A nanobody against a Streptomyces STAS domain

How do you cover a surface that is oily in one place and charged right next door? That is the problem at this site on a STAS domain-containing protein from Streptomyces, where leucines and tryptophans lie among acidic and basic side chains. A binder has to bury the former without stranding the latter away from water. Every structure and verdict you will meet is a computed prediction, and no affinity has been measured.

Here is the target: MGTRIALSPGGRAATLTVDSDIDDRARPGIESAAARLPFTVRYLTLDLARVDFVDSSLLHVLRTVDLSVSGRGGLLRVRGLRPQPSRLLTLAADLWPEARWQAYAATAGSN

And here is the starting nanobody: QVQLQESGGGLVQPGGSLRLSCAASGTNVKLTIMGWYRQAPGKERELVASIAGDVAIRYAESVEGRFTISRDNVKNTLYLQMNSLKPEDTAMYYCRDPLRDSWGQGTQVTVSS

Structure prediction before any mutation:
Amino acid sequence: MGTRIALSPGGRAATLTVDSDIDDRARPGIESAAARLPFTVRYLTLDLARVDFVDSSLLHVLRTVDLSVSGRGGLLRVRGLRPQPSRLLTLAADLWPEARWQAYAATAGSN
Amino acid sequence: QVQLQESGGGLVQPGGSLRLSCAASGTNVKLTIMGWYRQAPGKERELVASIAGDVAIRYAESVEGRFTISRDNVKNTLYLQMNSLKPEDTAMYYCRDPLRDSWGQGTQVTVSS
Repeated sequence: MGTRIALSPGGRAATLTVDSDIDDRARPGIESAAARLPFTVRYLTLDLARVDFVDSSLLHVLRTVDLSVSGRGGLLRVRGLRPQPSRLLTLAADLWPEARWQAYAATAGSN
Repeated sequence: QVQLQESGGGLVQPGGSLRLSCAASGTNVKLTIMGWYRQAPGKERELVASIAGDVAIRYAESVEGRFTISRDNVKNTLYLQMNSLKPEDTAMYYCRDPLRDSWGQGTQVTVSS
């Protein structure tokens, strides 16, 4: 429940699908799933298409997962932002313009 | 459902200090984005300080170094410690949960000699 991983045939890309609200109860499972990804994974998509509600735990998750993927020279992308998660990221980008929140909001909003 | 109640405002001399409190219910200050805003007479409401969990804090340039935002997660309360107060800090101060677009009623801070 909550978090699923799918790997590409070559193992260089992965999709982490979240199936629950993102709050402090869901955060450890999402971060643990990302931490267990093979080192060969260079492109990680965080799929939030089924996530209706998030609190600031999403910002924590994005920071932690992005640091992990970036540390191996990879890229994190977010897909499928629903209105409330999109609003949280836009608000975070407005309040902290030097952080990466705008990049995630812009990429997912163009889906 | 979100209720925000500010307190701690008052009259203070320049250079003085005040601590504002915002007691929250219907939201969890640990887990949401919270902010302090202020509105001086004849001016638009402006951001003073914001906090998102333990991942981010930001201050308006005019208050940086003088004001400190913090929270008590047990009491579910947001704080604004205001030091070295200036007449320009005179305003109604509001606590806000911007994700839920919820505001408190405000508390008046008046800095006057």

Numbering runs sequentially along each chain, without an antibody scheme. Mutations are always in the nanobody, and each round is made from, and compared with, the running best.

We begin in CDR2, with valine 55 to isoleucine and alanine 56 to asparagine. The valine rests on the target's Leu59, His60 and Arg63, with a backbone hydrogen bond to that arginine, while the alanine lies against target Trp96. The modelled interaction gets weaker, and no reliable pose emerges. A polar amide may sit poorly beside the tryptophan, but either mutation could be responsible.

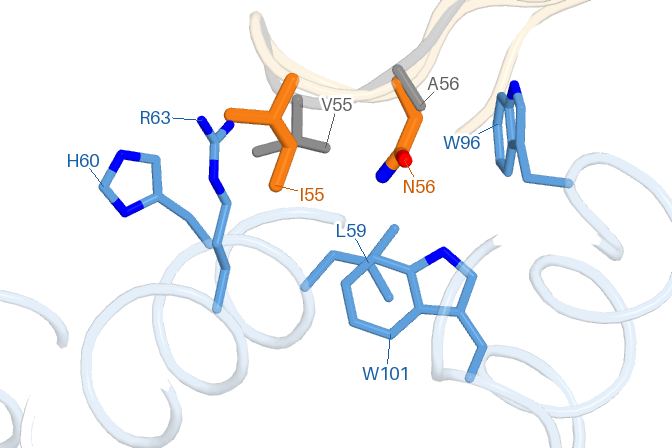
Valine 55 to isoleucine and alanine 56 to asparagine near target Leu59, His60, Arg63 and Trp96, with old side chains gray, new ones orange and the target's residues blue. In every panel, a dashed line is a polar contact in that particular model; the text goes by what most predictions agree on, which may be fewer bonds.

Round two takes lysine 30 to asparagine, where CDR1 grazes target Asp24 and Ser56, and valine 55 to glutamate. The pair is predicted to be very harmful, leaving the placement uncertain. You might expect glutamate to welcome the target's Arg63, but its charge could also end up against Leu59.

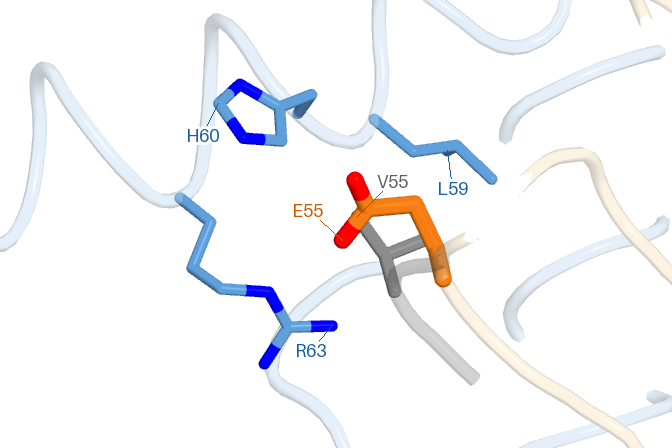
Valine 55 to glutamate, with target Leu59, His60 and Arg63.

Next come threonine 32 to leucine, alanine 56 to tyrosine and leucine 99 to isoleucine. The threonine brushes target Ser56, the alanine meets Trp96, and the CDR3 leucine lies on Leu88 and Leu91. Together they are expected to hurt badly. With all three loops altered and no trustworthy pose, we cannot assign blame.

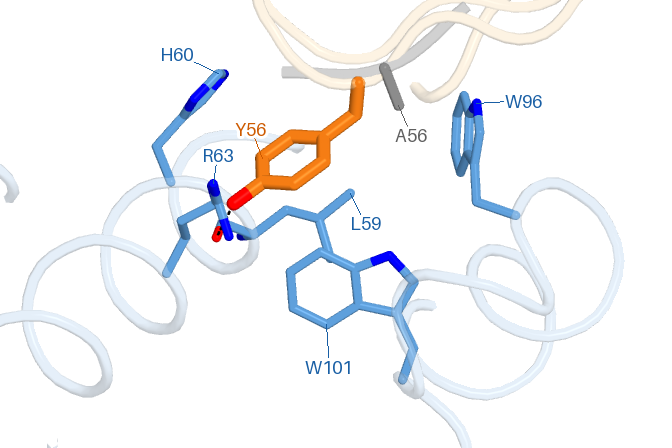
Alanine 56 to tyrosine, with target Leu59, His60, Arg63, Trp96 and Trp101.

Round four pairs aspartate 54 to tryptophan, at the edge of target His60, with alanine 56 to threonine, beside Trp96. The modelled interaction gets much weaker and the docking becomes unreliable. The large indole may be hard to accommodate, or the hydroxyl may lack a partner.

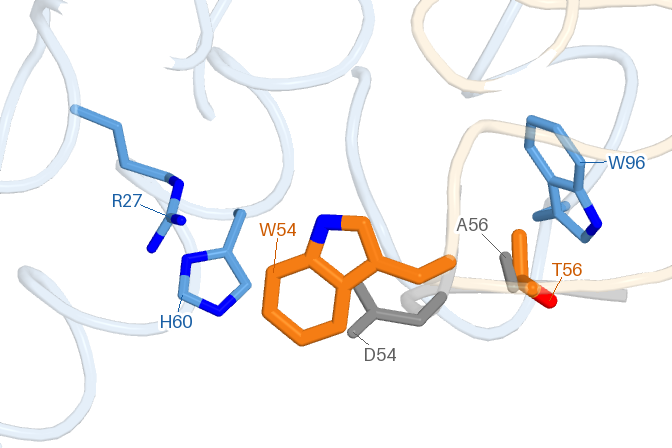
Aspartate 54 to tryptophan and alanine 56 to threonine, with target Arg27, His60 and Trp96.

Now we try valine 55 to proline alone, at that contact with the target's Leu59, His60 and Arg63. It is predicted to be very harmful, and no convincing complex forms. Proline restricts the backbone and has no amide hydrogen, so it plausibly distorts this turn of CDR2.

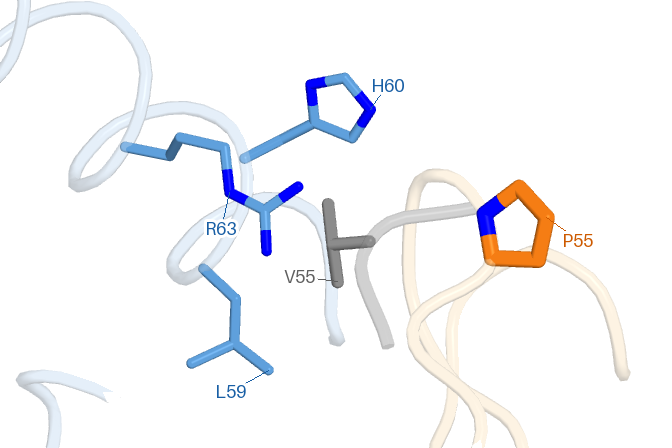
Valine 55 to proline, laid onto the earlier design's pose, with target Leu59, His60 and Arg63.

Round six is arginine 58 to methionine. The arginine lies along target Trp96 and Pro97 and forms a salt bridge with Glu98. This is expected to hurt greatly, and again the pose is uncertain. Methionine keeps a long, flexible chain, which suggests that the charged, hydrogen-bonding tip is what matters.

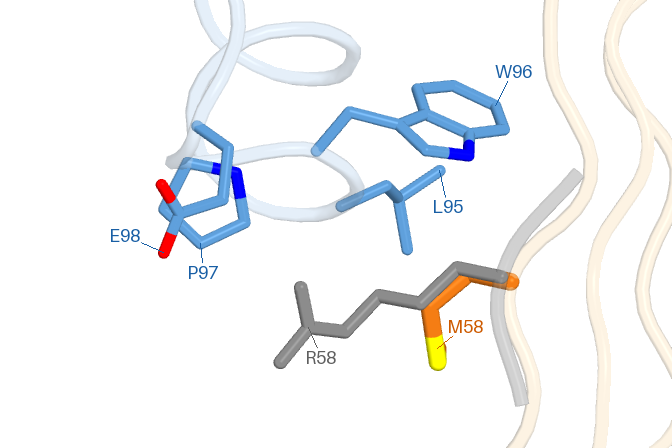
Arginine 58 to methionine, with target Leu95, Trp96, Pro97 and Glu98.

In CDR1 we take leucine 31 to asparagine. The leucine touches target Asp24 and Asp55, and its backbone hydrogen-bonds to Ser56. The modelled interaction gets stronger, making this the running best. Asparagine keeps Asp55 and the backbone-to-backbone bond with Ser56. Elsewhere, the nanobody's Leu99 reaches target Arg87 and its Arg58 leaves Pro97. The likely benefit is removing a greasy group from between carboxylates.

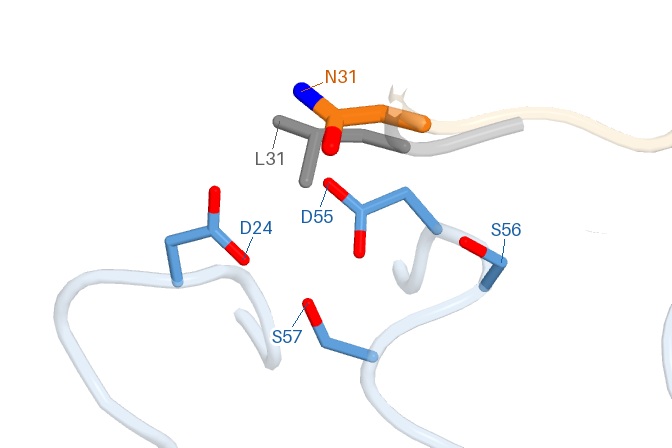
Leucine 31 to asparagine, with target Asp24, Asp55, Ser56 and Ser57.

Round eight is alanine 56 to phenylalanine, replacing the methyl on target Trp96. It is predicted to be harmless but no improvement, and is not kept. The ring spans the target's Leu59, His60, Arg63, Trp96 and Trp101, while the nanobody's Ser50 and Val55 give up contacts there. Perhaps it merely takes over its neighbours' work.

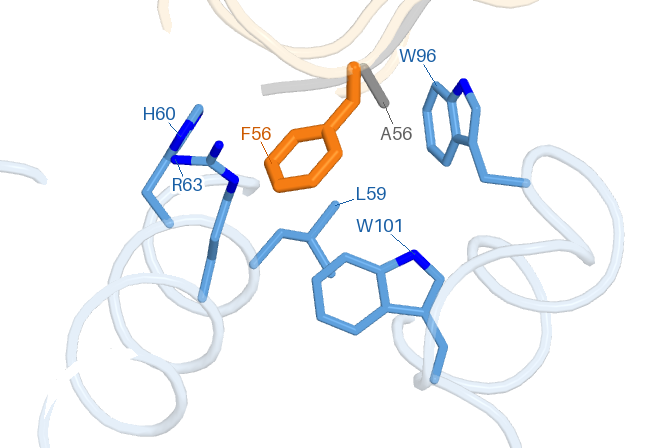
Alanine 56 to phenylalanine, with target Leu59, His60, Arg63, Trp96 and Trp101.

Then we have isoleucine 51 to valine, aspartate 54 to arginine and leucine 99 to tyrosine. The first two skim target Trp96 and His60 respectively, and the leucine sits on Arg87 and Leu88. The set is expected to hurt. Tyrosine trades Leu88 for Leu91 and hydrogen-bonds to Gln84 and Arg87, while the other two remain peripheral. Losing Leu88, or bringing a positive charge near the target's Arg63, may outweigh the new bonds.

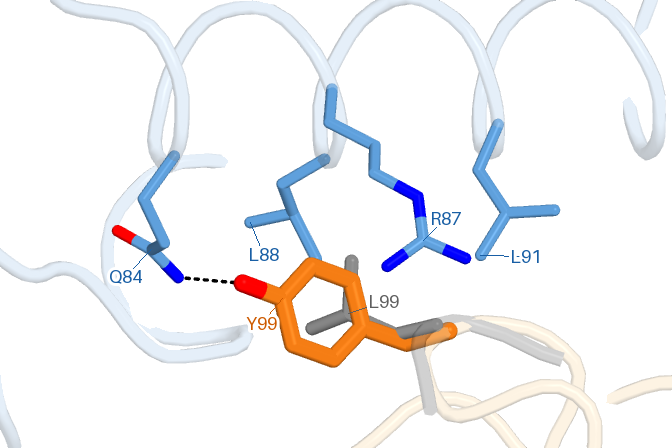
Leucine 99 to tyrosine, with target Gln84, Arg87, Leu88 and Leu91.

Round ten combines threonine 32 to serine with aspartate 54 to tyrosine, at residues that only brush target Ser56 and His60 respectively. The modelled interaction is about unchanged, so the running best stands. Serine keeps the light touch, and tyrosine finds no lasting partner, apparently wasting its ring.

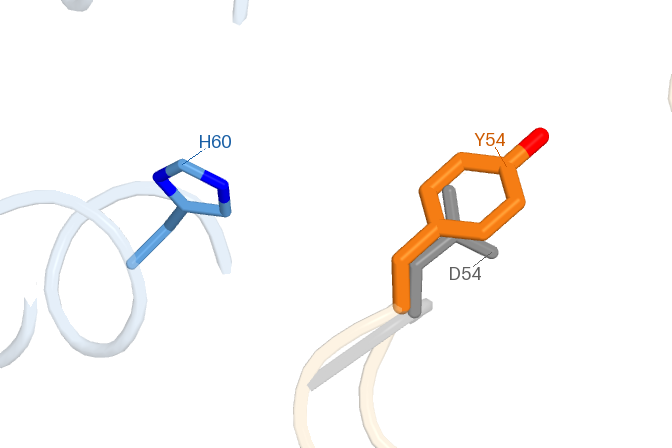
Aspartate 54 to tyrosine, with target His60.

Next are isoleucine 33 to valine, glycine 53 to isoleucine and alanine 56 to valine. The isoleucine covers target Leu91, Ala92 and Trp96, the glycine just reaches Ser56, and the alanine meets Trp96. The combination is predicted to be very harmful, with no dependable pose. Trimming a hydrophobic contact and crowding a glycine turn are both plausible causes.

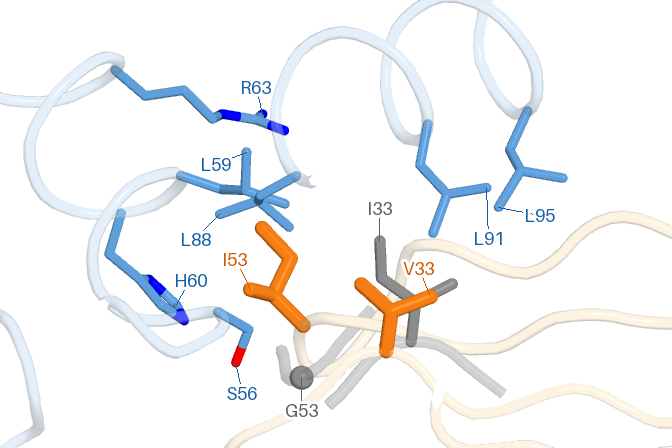
Isoleucine 33 to valine and glycine 53 to isoleucine, with target residues including Ser56, Leu59, Leu88 and Leu91.

Round twelve brings asparagine 28 to aspartate, alanine 52 to serine and arginine 58 to lysine. The asparagine has no steady partner, the other two touch target Trp96, and the arginine now hydrogen-bonds to the backbone of Leu95. The modelled interaction gets much weaker. Serine and lysine both stay on Trp96, but that hydrogen bond disappears. Charge alone may be insufficient at 58, though the other mutations could contribute.

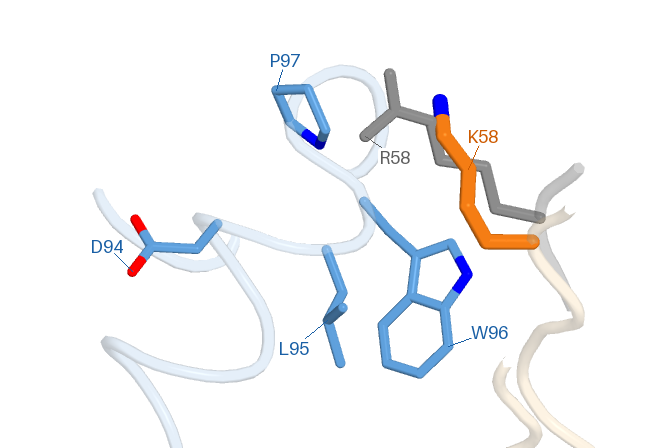
Arginine 58 to lysine, with target Asp94, Leu95, Trp96 and Pro97.

Now consider threonine 32 to serine by itself, at that faint contact with target Ser56. It is expected to help, and joins Asn31 in the running best. The contacts are unchanged and offer no explanation. Looking back, Tyr54 may have cancelled this benefit in round ten.

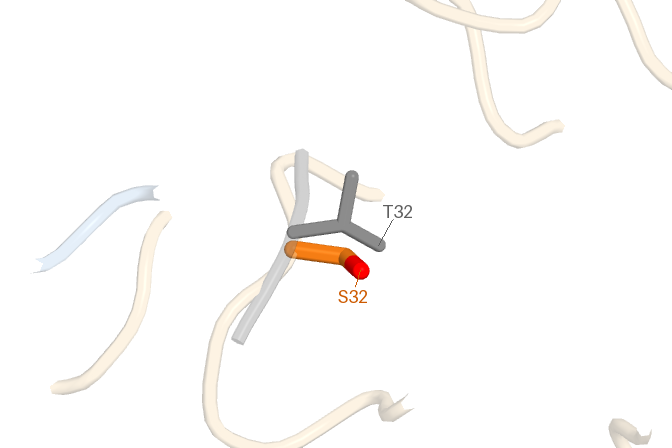
Threonine 32 to serine, with no target residue close enough to be drawn.

Round fourteen takes isoleucine 51 to threonine, alanine 56 to phenylalanine and proline 98 to tyrosine. The isoleucine grazes target Trp96, the alanine rests on it, and the proline touches Leu91. The modelled interaction gets stronger, and all three are carried forward. Threonine stays marginal, phenylalanine again spans Leu59 to Trp101, and tyrosine covers both Leu91 and Leu95. The nanobody's Ala52 and Arg58 also gain hydrogen bonds to target His60 and Asp94 respectively. Since phenylalanine alone was neutral earlier, the tyrosine's wider coverage is an attractive explanation, though it is never tested alone.

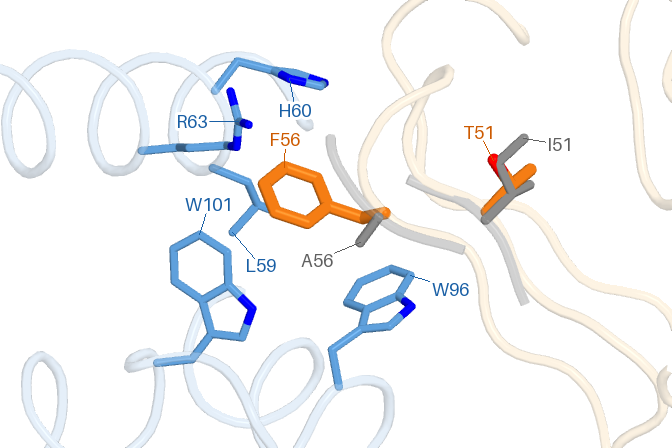
Alanine 56 to phenylalanine and isoleucine 51 to threonine, with target Leu59, His60, Arg63, Trp96 and Trp101.

From there we try phenylalanine 56 to leucine and arginine 58 to tyrosine. The ring occupies that broad patch, and the arginine bonds to the backbone of target Asp94 and Leu95. The pair is predicted to be harmful. Leucine retains the target's Leu59, Trp96 and Trp101 but loses His60 and Arg63, and tyrosine only skims Leu95 and Trp96. The missing arginine hydrogen bonds are again a likely cost.

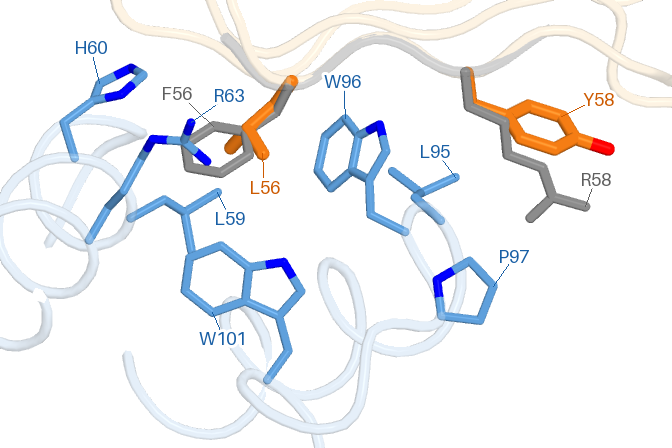
Phenylalanine 56 to leucine and arginine 58 to tyrosine, with target residues including Leu59, Leu95, Trp96 and Trp101.

Round sixteen is serine 50 to aspartate, leucine 99 to isoleucine and arginine 100 to threonine. The serine contacts target Leu95, the leucine Asp55 and Leu88, and the arginine just reaches Phe53. These are expected to hurt severely, and the nanobody cannot be placed with confidence. A carboxylate against Leu95 could be costly, although Ile99 also appeared in round three's setback.

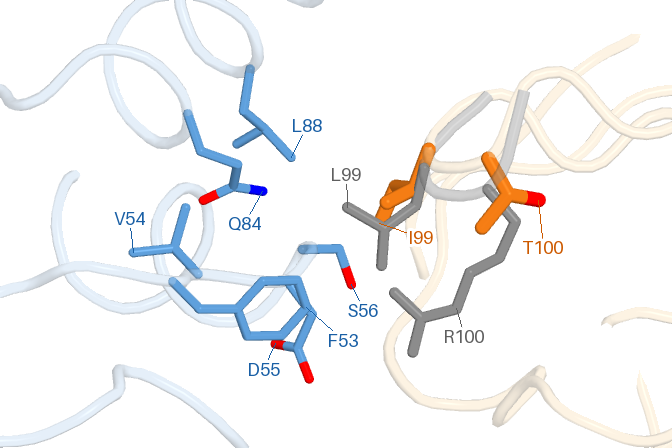
Leucine 99 to isoleucine and arginine 100 to threonine, with target residues including Phe53, Asp55 and Leu88.

Back in CDR2, we take alanine 52 to leucine and valine 55 to leucine. The alanine touches target Trp96 and bonds through its backbone to His60, and the valine lies on His60 and Arg63. The modelled interaction gets far weaker. Leu55 keeps the valine's partners, while Leu52 reaches target Ser56 and Leu59 but loses the hydrogen bond. The nanobody's Phe56 comes off Leu59 and His60, which suggests crowding.

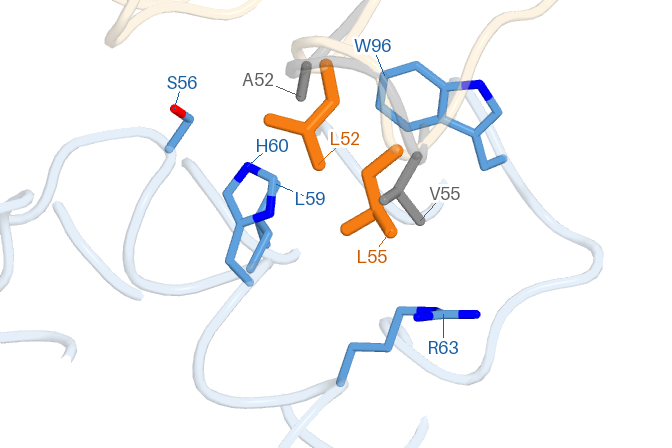
Alanine 52 to leucine and valine 55 to leucine, with target Ser56, Leu59, His60, Arg63 and Trp96.

Round eighteen pairs asparagine 31 to glycine with phenylalanine 56 to isoleucine. The asparagine touches target Asp55 and bonds through its backbone to Ser56, and the ring covers Leu59, His60, Arg63, Trp96 and Trp101. The pair is predicted to be helpful and becomes the running best. Isoleucine keeps that patch apart from Arg63. Glycine gives up Asp55 but holds Ser56, to which the backbones of the nanobody's Lys30 and Ser32 now bond as well. CDR1 may be settling closer, but the two mutations cannot be separated.

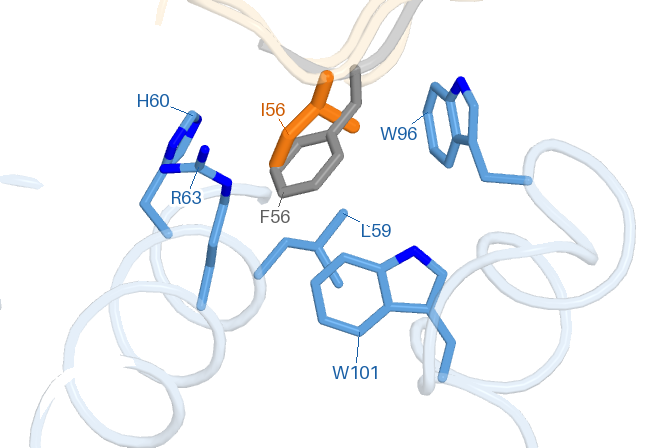
Phenylalanine 56 to isoleucine, with target Leu59, His60, Arg63, Trp96 and Trp101.

That gives us the best design overall, with Gly31, Ser32, Thr51, Ile56 and Tyr98. Its interface is confidently modelled, and its predicted interaction is far stronger than at the start.

Here is its sequence: QVQLQESGGGLVQPGGSLRLSCAASGTNVKGSIMGWYRQAPGKERELVASTAGDVIIRYAESVEGRFTISRDNVKNTLYLQMNSLKPEDTAMYYCRDYLRDSWGQGTQVTVSS

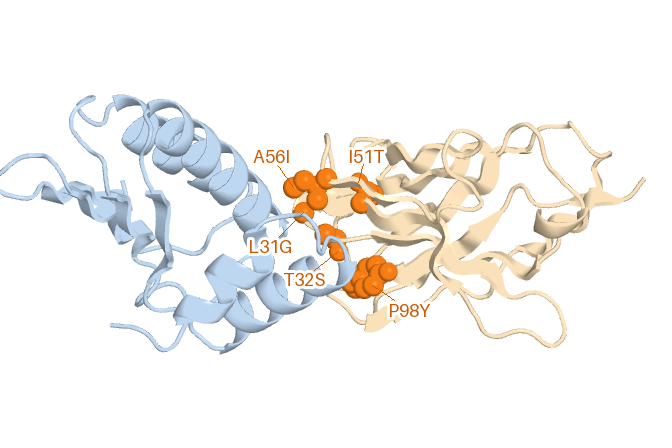
The whole final complex, with the target pale blue, the binder pale orange and the side chains that differ from the start as orange spheres.

So what does this target want? In CDR1, the predictions favor small residues at 31 and 32, with the backbone hydrogen-bonding to target Ser56 and the nanobody's Lys30 pairing with Asp24. They favor hydrophobic cover for the target's leucines and tryptophans: Ile33 on Leu91 and Trp96, Tyr98 on Leu91 and Leu95, Leu99 on Leu88, and isoleucine at 56 among Leu59, His60, Trp96 and Trp101. Several of these preferences rest on mutations made together.

The predictions also favor keeping the nanobody's Ala52 small, Val55 against target Arg63, and arginine at 58, where it can lie on Trp96 and bond to the backbone of Leu95. The clearest things to avoid are proline at 55, methionine at 58 and leucine at 31. More tentatively, avoid bulk at 52 through 54 and new charges beside the target's leucines. And do not assume that touching more of the target is enough, because it need not strengthen the modelled interaction.